Client: My nanobody covers a mostly helical face of a DUF4760 domain-containing protein from Streptomyces.

The target is: MKRDIRRVSLFYDDVGKLVAHGVVEESLIIGSYGLNIVNMWDVLAPYIYKERILTTKAMLYFEDLAARAKARPMESVHAH

The starting binder is: EVQLVESGGGLVQAGGSLRLSCVASGITIKDNLVAWYRQPPGNERDWVATIFEDNIYYADSVKGRFTVSRDNAKNTLYLQMNSLEPEDTATYYCWDLTNQIWGQGTLVTVSS

In silico complex, binder last:
């Protein structure tokens, strides 16, 4: 099970990297998957925070992606 | 082949208690990360609680009122809900990380 937590968290962290660096459109990612991103962060965050006791800054882009998804309705998404 | 079936929902007065069950097949609850979510009428699903191994985490809105437990022999996850409030009215779902599937849900209605 720890393997599944790591695998899923890394997937979302990779998506978060692409969004944060402008490789993919934030509004497309959030518009299509925003609820799934928020739900996944909510369930995994306690375990990620526990990991950060040992490995500082784990999954920072996943956290950033979840924050973007929680922030605004679609019309206010930061898509310039 | 993986199924999660919630039950135990119903109508309860504010201040009351209910115990929800999630019976799993195709996965072993004790070996998986399993969670409770709820969807209030007309709203998005909100995370409620998670259990994995000996670690249980709760959303702030339910801490101290809700308790998660499991029965490994019955492959069943429980949600004990105490001090229920009208804001707890929702369809409650269980969910597993490995398959990322939802049960069909059980409706809890808390009347004032």
């Amino acid at each position: 099970m720890k393997r599944d937590i790591r695998r899923v968290s890394l997937f979302y962290d990779d998506v978060g990297k692409l969004v944060a660096h402008g490789v993919v459109e934030e509004s497309l990612i959030i518009g299509s998957y925003g609820l799934n991103i928020v739900n996944m962060w909510d369930v995994l965050a306690p375990y990620i925070y526990k990991e950060r006791i040992l490995t500082t800054k784990a999954m920072l882009y996943f956290e950033d992606l979840a924050a973007r998804a929680k922030a605004r309705p679609m019309e206010s998404v930061h898509a310039h | 082949e993986v199924q999660l079936v919630e039950s135990g929902g119903g109508l309860v007065q504010a201040g009351g208690s209910l115990r929800l069950s999630c019976v799993a097949s195709g996965i072993t609850i004790k070996d998986n990360l399993v969670a409770w979510y709820r969807q209030p009428p007309g709203n998005e699903r909100d995370w409620v609680a998670t259990i994995f191994e000996d670690n249980i985490y709760y959303a702030d809105s339910v801490k101290g009122r809700f308790t998660v437990s499991r029965d490994n022999a019955k492959n069943t996850l429980y949600l004990q809900m105490n001090s229920l409030e009208p804001e707890d009215t929702a369809t409650y779902y269980c969910w597993d990380l490995t398959n990322q599937i939802w049960g069909q849900g059980t409706l809890v209605t808390v009347s004032s």

What does that surface offer?

Consultant: The target presents hydrophobic Ile5, Met40, Val43, Pro46 and Tyr47 alongside charged Lys2, Asp4, Asp42 and Lys50. Numbering is sequential along each chain, with no antibody scheme. Every structure and binding effect here is computed, not measured.

Client: Each variant builds on the baseline, the best design so far. What about isoleucine in place of Leu33 in CDR1, with methionine in place of Ile51 in CDR2?

Consultant: That gives a large predicted loss, with no reliable binding arrangement. Leu33 lies against the target's Met1, Ile5 and Tyr47, while Ile51 only grazes Tyr47. Isoleucine branches nearer the backbone and may fit poorly, but either change could be responsible.

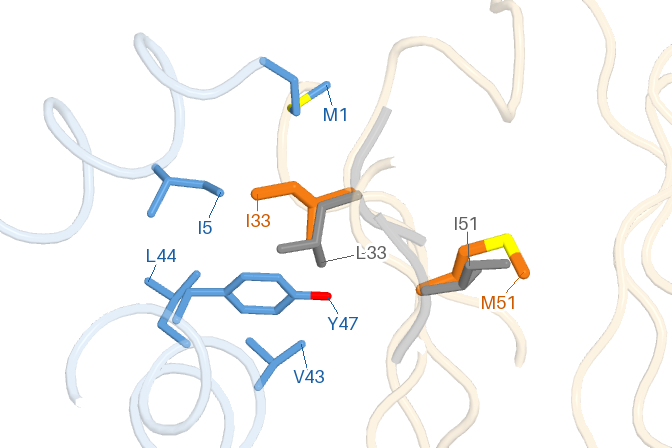
Ile33 and Met51 on the baseline's pose near target Met1, Ile5 and Tyr47, with old side chains gray, new ones orange and target residues blue. Throughout, dashed lines are the polar contacts of just the one model drawn; the text follows the consensus of the predictions, so the two can differ.

Client: And glycine in place of Ala35 in CDR1, with histidine in place of Phe52 in CDR2?

Consultant: Computed binding goes down sharply, and the placement becomes uncertain. Ala35 hardly reaches the target's Val43, whereas Phe52 contacts Met1, Lys2, Ile5 and Tyr47. A smaller, more polar ring may cover these less well, and glycine could loosen the fold.

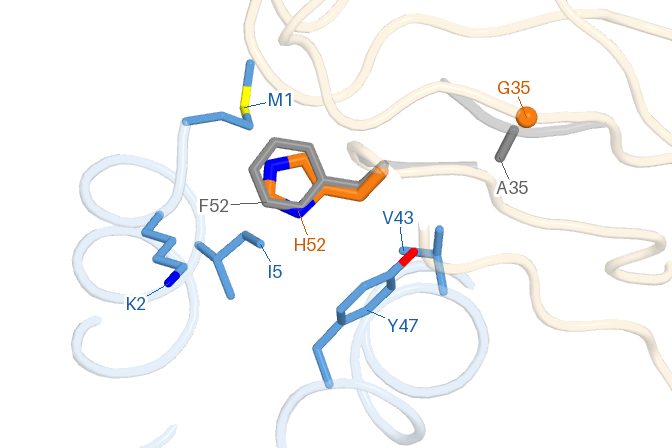
His52 and Gly35 on the baseline's pose near target Lys2, Ile5, Val43 and Tyr47.

Client: What about phenylalanine in place of Leu33, alone?

Consultant: It is predicted to bind far worse, with no dependable pose. Both residues are hydrophobic, so I infer that shape matters beside the target's Ile5 and Tyr47, where a rigid ring may not fit.

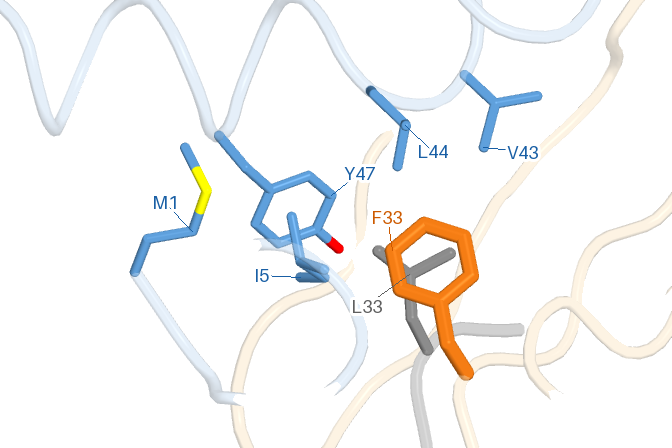
Phe33 with target Met1, Ile5, Val43, Leu44 and Tyr47.

Client: Suppose CDR2 takes tyrosine in place of Phe52 and aspartate in place of Glu53, and CDR3 takes phenylalanine in place of Thr98?

Consultant: The combination is computed to be unfavorable. Asp53 gains a salt bridge to the target's Lys2, but position 52 loses Met1 and its backbone hydrogen bond to Tyr47. Phe98 rests on Asp4 and Ile5, giving up threonine's hydrogen bond to Asp4. The lost bonds may outweigh the new bridge.

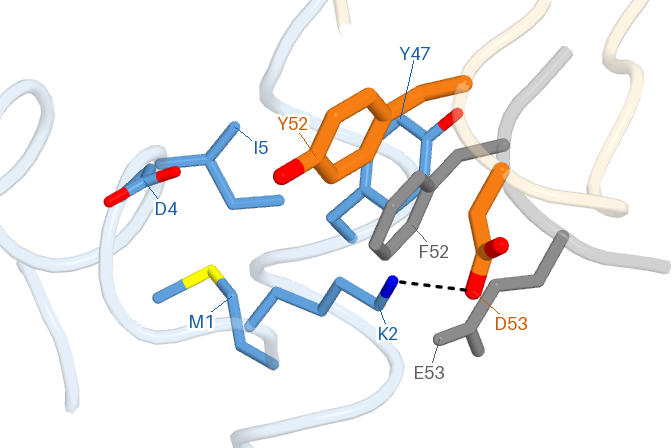
Tyr52 and Asp53 with target Lys2, Asp4, Ile5 and Tyr47.

Client: How about glycine in place of Tyr57, in CDR2?

Consultant: The predicted loss is large, and no convincing complex forms. Tyr57 lies against the target's Pro46 and Tyr47, rings well suited to an aromatic partner. Glycine has no side chain to cover them.

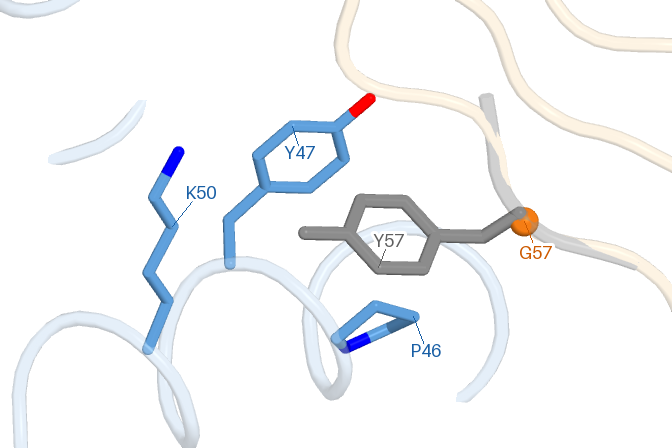
Gly57 on the baseline's pose near target Pro46, Tyr47 and Lys50.

Client: And glutamine in place of Tyr57, with valine in place of Thr50, also in CDR2?

Consultant: Together they are predicted to be very harmful, leaving the pose unresolved. Thr50 touches the target's Val43 and Tyr47, and valine keeps its size but drops its hydroxyl. Glutamine removes the ring at 57, which fits the glycine result, though valine may contribute.

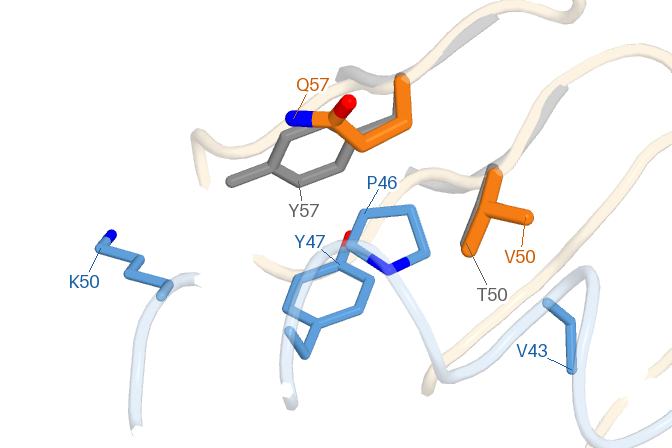
Val50 and Gln57 on the baseline's pose near target Val43, Pro46 and Tyr47.

Client: What about serine in place of Lys30 in CDR1, with arginine in place of Glu53?

Consultant: Computed binding falls steeply, with no trustworthy placement. Lys30 has no lasting contact, and Glu53 just brushes the target's Lys2. Arginine would bring a positive charge near that lysine, so repulsion is plausible but unproven.

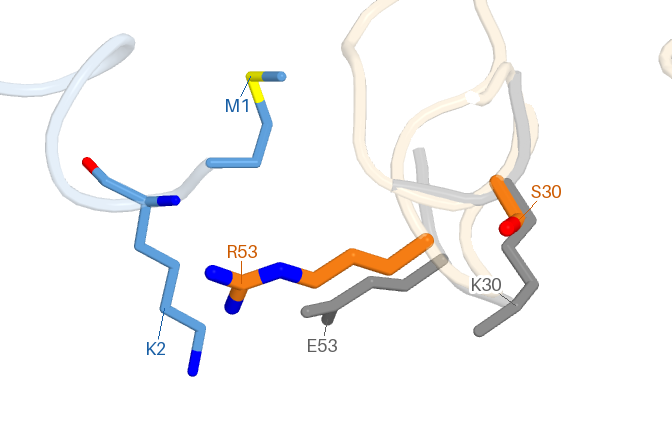
Arg53 and Ser30 on the baseline's pose near target Met1 and Lys2.

Client: Take aspartate in place of Asn32 and valine in place of Leu33 in CDR1, plus arginine in place of Leu97 in CDR3.

Consultant: This variant is predicted to bind much worse and has no settled pose. Asn32 touches the target's Met1, and Leu97 sits among Asp4, Ile5, Val8, Met40 and Leu44. Burying arginine in that mostly oily patch could be costly, as could shortening Leu33.

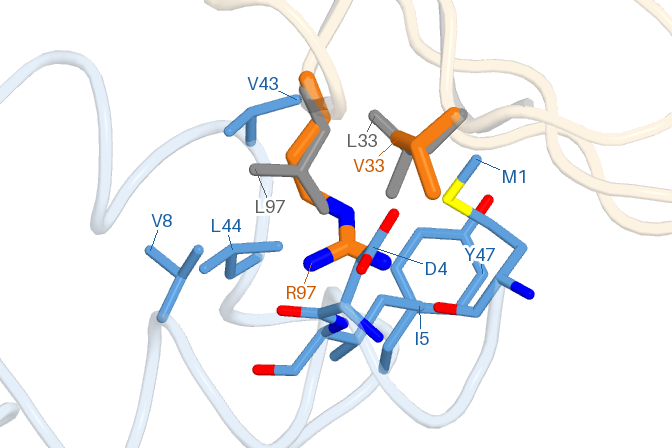
Arg97 and Val33 on the baseline's pose near target Ile5, Val8, Leu44 and Tyr47.

Client: What about aspartate in place of Asn55 and phenylalanine in place of Tyr57, both in CDR2?

Consultant: That is a predicted gain, and it becomes the baseline. Asn55 hydrogen-bonds to the target's Tyr47 and Lys50; Asp55 still bonds to Tyr47 and forms a salt bridge with Lys2. Phe57 keeps Pro46 and Tyr47 and adds Lys50. The binder's Leu33 also shifts from Ile5 and Tyr47 toward Val43. Charge pairing and a retained ring both make sense, though their shares are unknown.

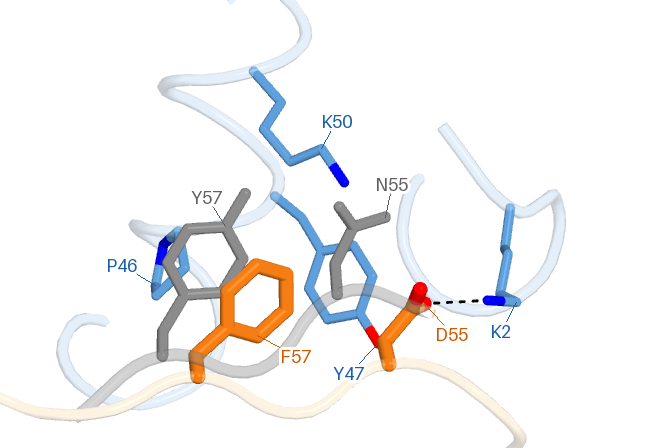
Phe57 and Asp55 with target Lys2, Pro46, Tyr47 and Lys50.

Client: Now arginine in place of Phe52, glutamate in place of Asp54 and tyrosine in place of Phe57, all in CDR2?

Consultant: The set is computed to be strongly unfavorable. Arg52 forms a salt bridge with the target's Asp4 but leaves Ile5, and Tyr57 leaves Lys50. Position 54 loses its bridge to Lys2, and the binder's Asp55 switches from Lys2 to Lys50. Arginine may be disrupting the acidic cluster around Lys2.

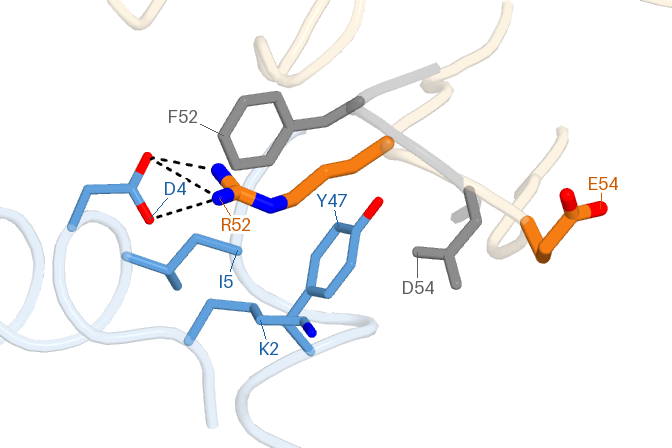
Arg52 and Glu54 with target Lys2, Asp4, Ile5 and Tyr47.

Client: And alanine in place of Leu97?

Consultant: Computed binding goes up, so Ala97 is carried forward. In this baseline Leu97 touches only the target's Met40, as does alanine. Elsewhere, the binder's Tyr37 gains a hydrogen bond to Asp42, its Gln100 gains one to Asn36, and its Trp95 reaches Asn39. The smaller side chain may let these neighbors settle against the target.

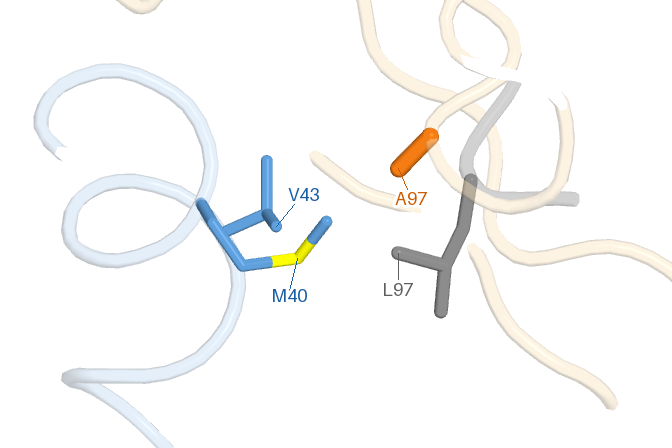
Ala97 with target Met40 and Val43.

Client: What about tyrosine in place of Phe52 and glutamate in place of Asp54, with phenylalanine in place of Gln100 in CDR3?

Consultant: The variant is predicted to bind better and becomes the baseline. Tyr52 keeps the target's Lys2 and Ile5 and adds a hydrogen bond to Asp4. Asp54 only skims Lys2 in the Ala97 design, whereas the longer Glu54 forms a salt bridge. Phe100 trades glutamine's hydrogen bond to Asn36 for packing against Asn36 and Met40, whose side chain suits a ring. The first two changes also appear in variants with predicted losses, so context may matter.

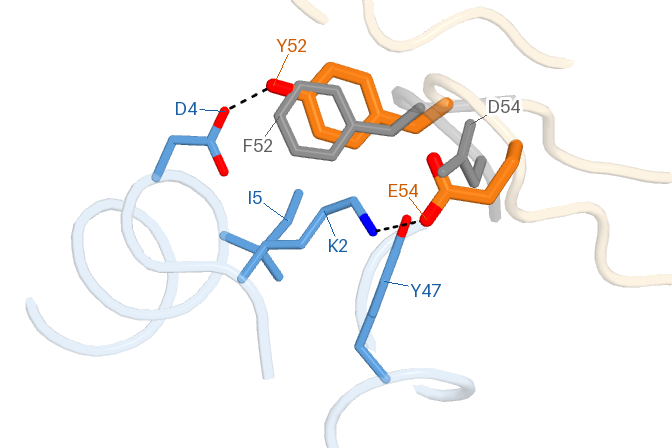
Tyr52 and Glu54 with target Lys2, Asp4, Ile5 and Tyr47.

Client: What happens with phenylalanine in place of Tyr52?

Consultant: It is predicted to be neutral, and the baseline keeps tyrosine. The hydrogen bond to the target's Asp4 disappears, while the ring stays on Lys2 and Ile5. The hydroxyl therefore seems dispensable, suggesting that the preceding gain comes from Glu54, Phe100 or both.

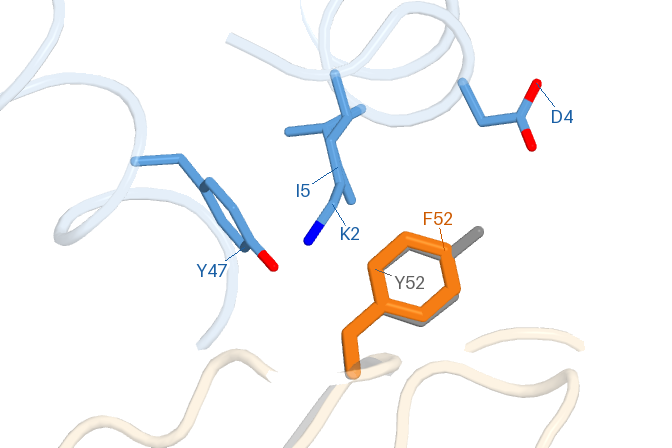
Phe52 with target Lys2, Asp4, Ile5 and Tyr47.

Client: And proline in place of Ala97, with tyrosine in place of Phe100?

Consultant: A large predicted loss follows. Pro97 presses on the target's Met40 and Val43, which alanine now only grazes, and Tyr100 keeps Met40 but loses Asn36. The binder's Tyr37 loses its hydrogen bond to Asp42, and its Leu33 leaves Val43. Proline's rigidity or tyrosine's hydroxyl may displace these neighbors.

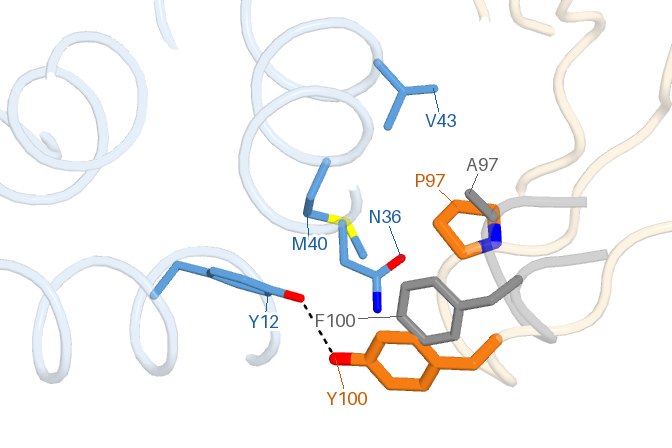
Tyr100 and Pro97 with target Tyr12, Asn36, Met40 and Val43.

Client: How about isoleucine in place of Leu33, glutamine in place of Asp55 and, in CDR3, histidine in place of Trp95?

Consultant: They are predicted to be severely harmful, with no credible pose. Leu33 touches the target's Val43, Asp55 bonds to Lys2 and Tyr47, and Trp95 spans Asn39, Met40 and Val43. Glutamine cannot form the salt bridge and histidine offers less surface, but no single change can be blamed.

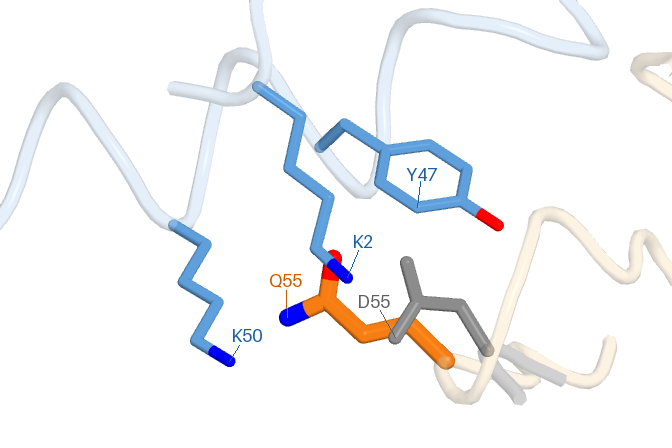
Gln55 with target Lys2, Tyr47 and Lys50.

Client: And arginine in place of Tyr52, alone?

Consultant: Computed binding drops a long way. Arg52 touches the target's Ile5 and forms a salt bridge with Asp4, but it puts positive charge beside Lys2, and the binder's Glu54 loses its bridge to that lysine. As in the earlier Arg52 variant, pairing with Asp4 appears not to repay the disruption around Lys2.

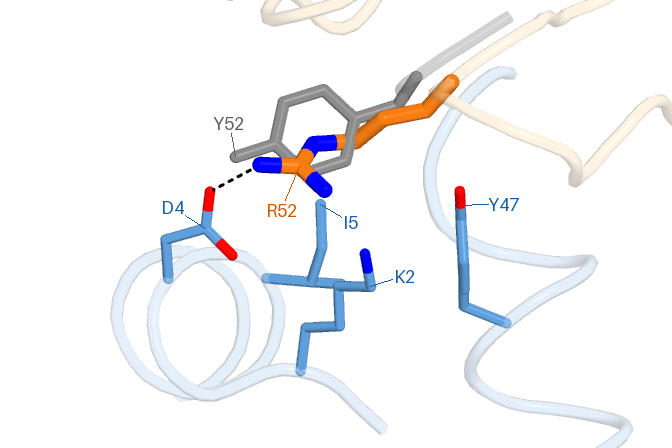
Arg52 with target Lys2, Asp4, Ile5 and Tyr47.

Client: Which design comes out best overall?

Consultant: The one carrying Tyr52, Glu54, Asp55, Phe57, Ala97 and Phe100. It is predicted to bind far better than the start, with a confidently modelled interface.

Its sequence is: EVQLVESGGGLVQAGGSLRLSCVASGITIKDNLVAWYRQPPGNERDWVATIYEEDIFYADSVKGRFTVSRDNAKNTLYLQMNSLEPEDTATYYCWDATNFIWGQGTLVTVSS

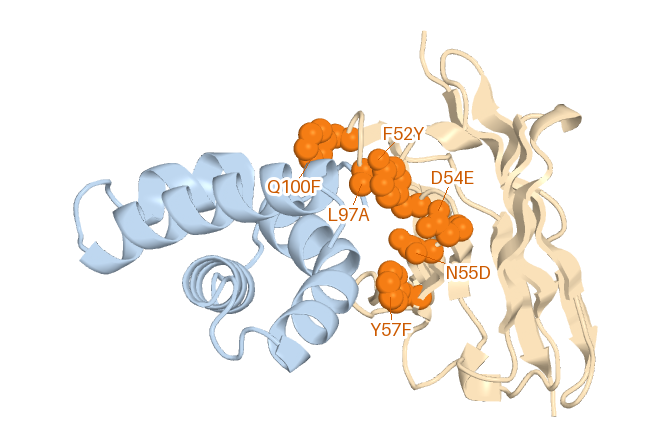
The whole final complex, with the target pale blue, the binder pale orange and side chains that differ from the start as orange spheres.

Client: So what does this target want from a binder?

Consultant: The predictions favor acidic residues at binder positions 53 to 55, around the target's Lys2. They favor phenylalanine or tyrosine at 52, against Lys2 and Ile5, and an aromatic ring at 57, over Pro46 and Tyr47. Alanine is preferred to leucine at 97, beside Met40. Binder Trp95 and Phe100 also cover Met40, with framework Tyr37 and Trp47 meeting Asp42, although none of these four is tested alone.

They argue against arginine near Lys2, removing the ring at 57, and enlarging Leu33 to phenylalanine. Branched replacements at 33 and proline or arginine at 97 also look risky, though that evidence comes only from combined changes.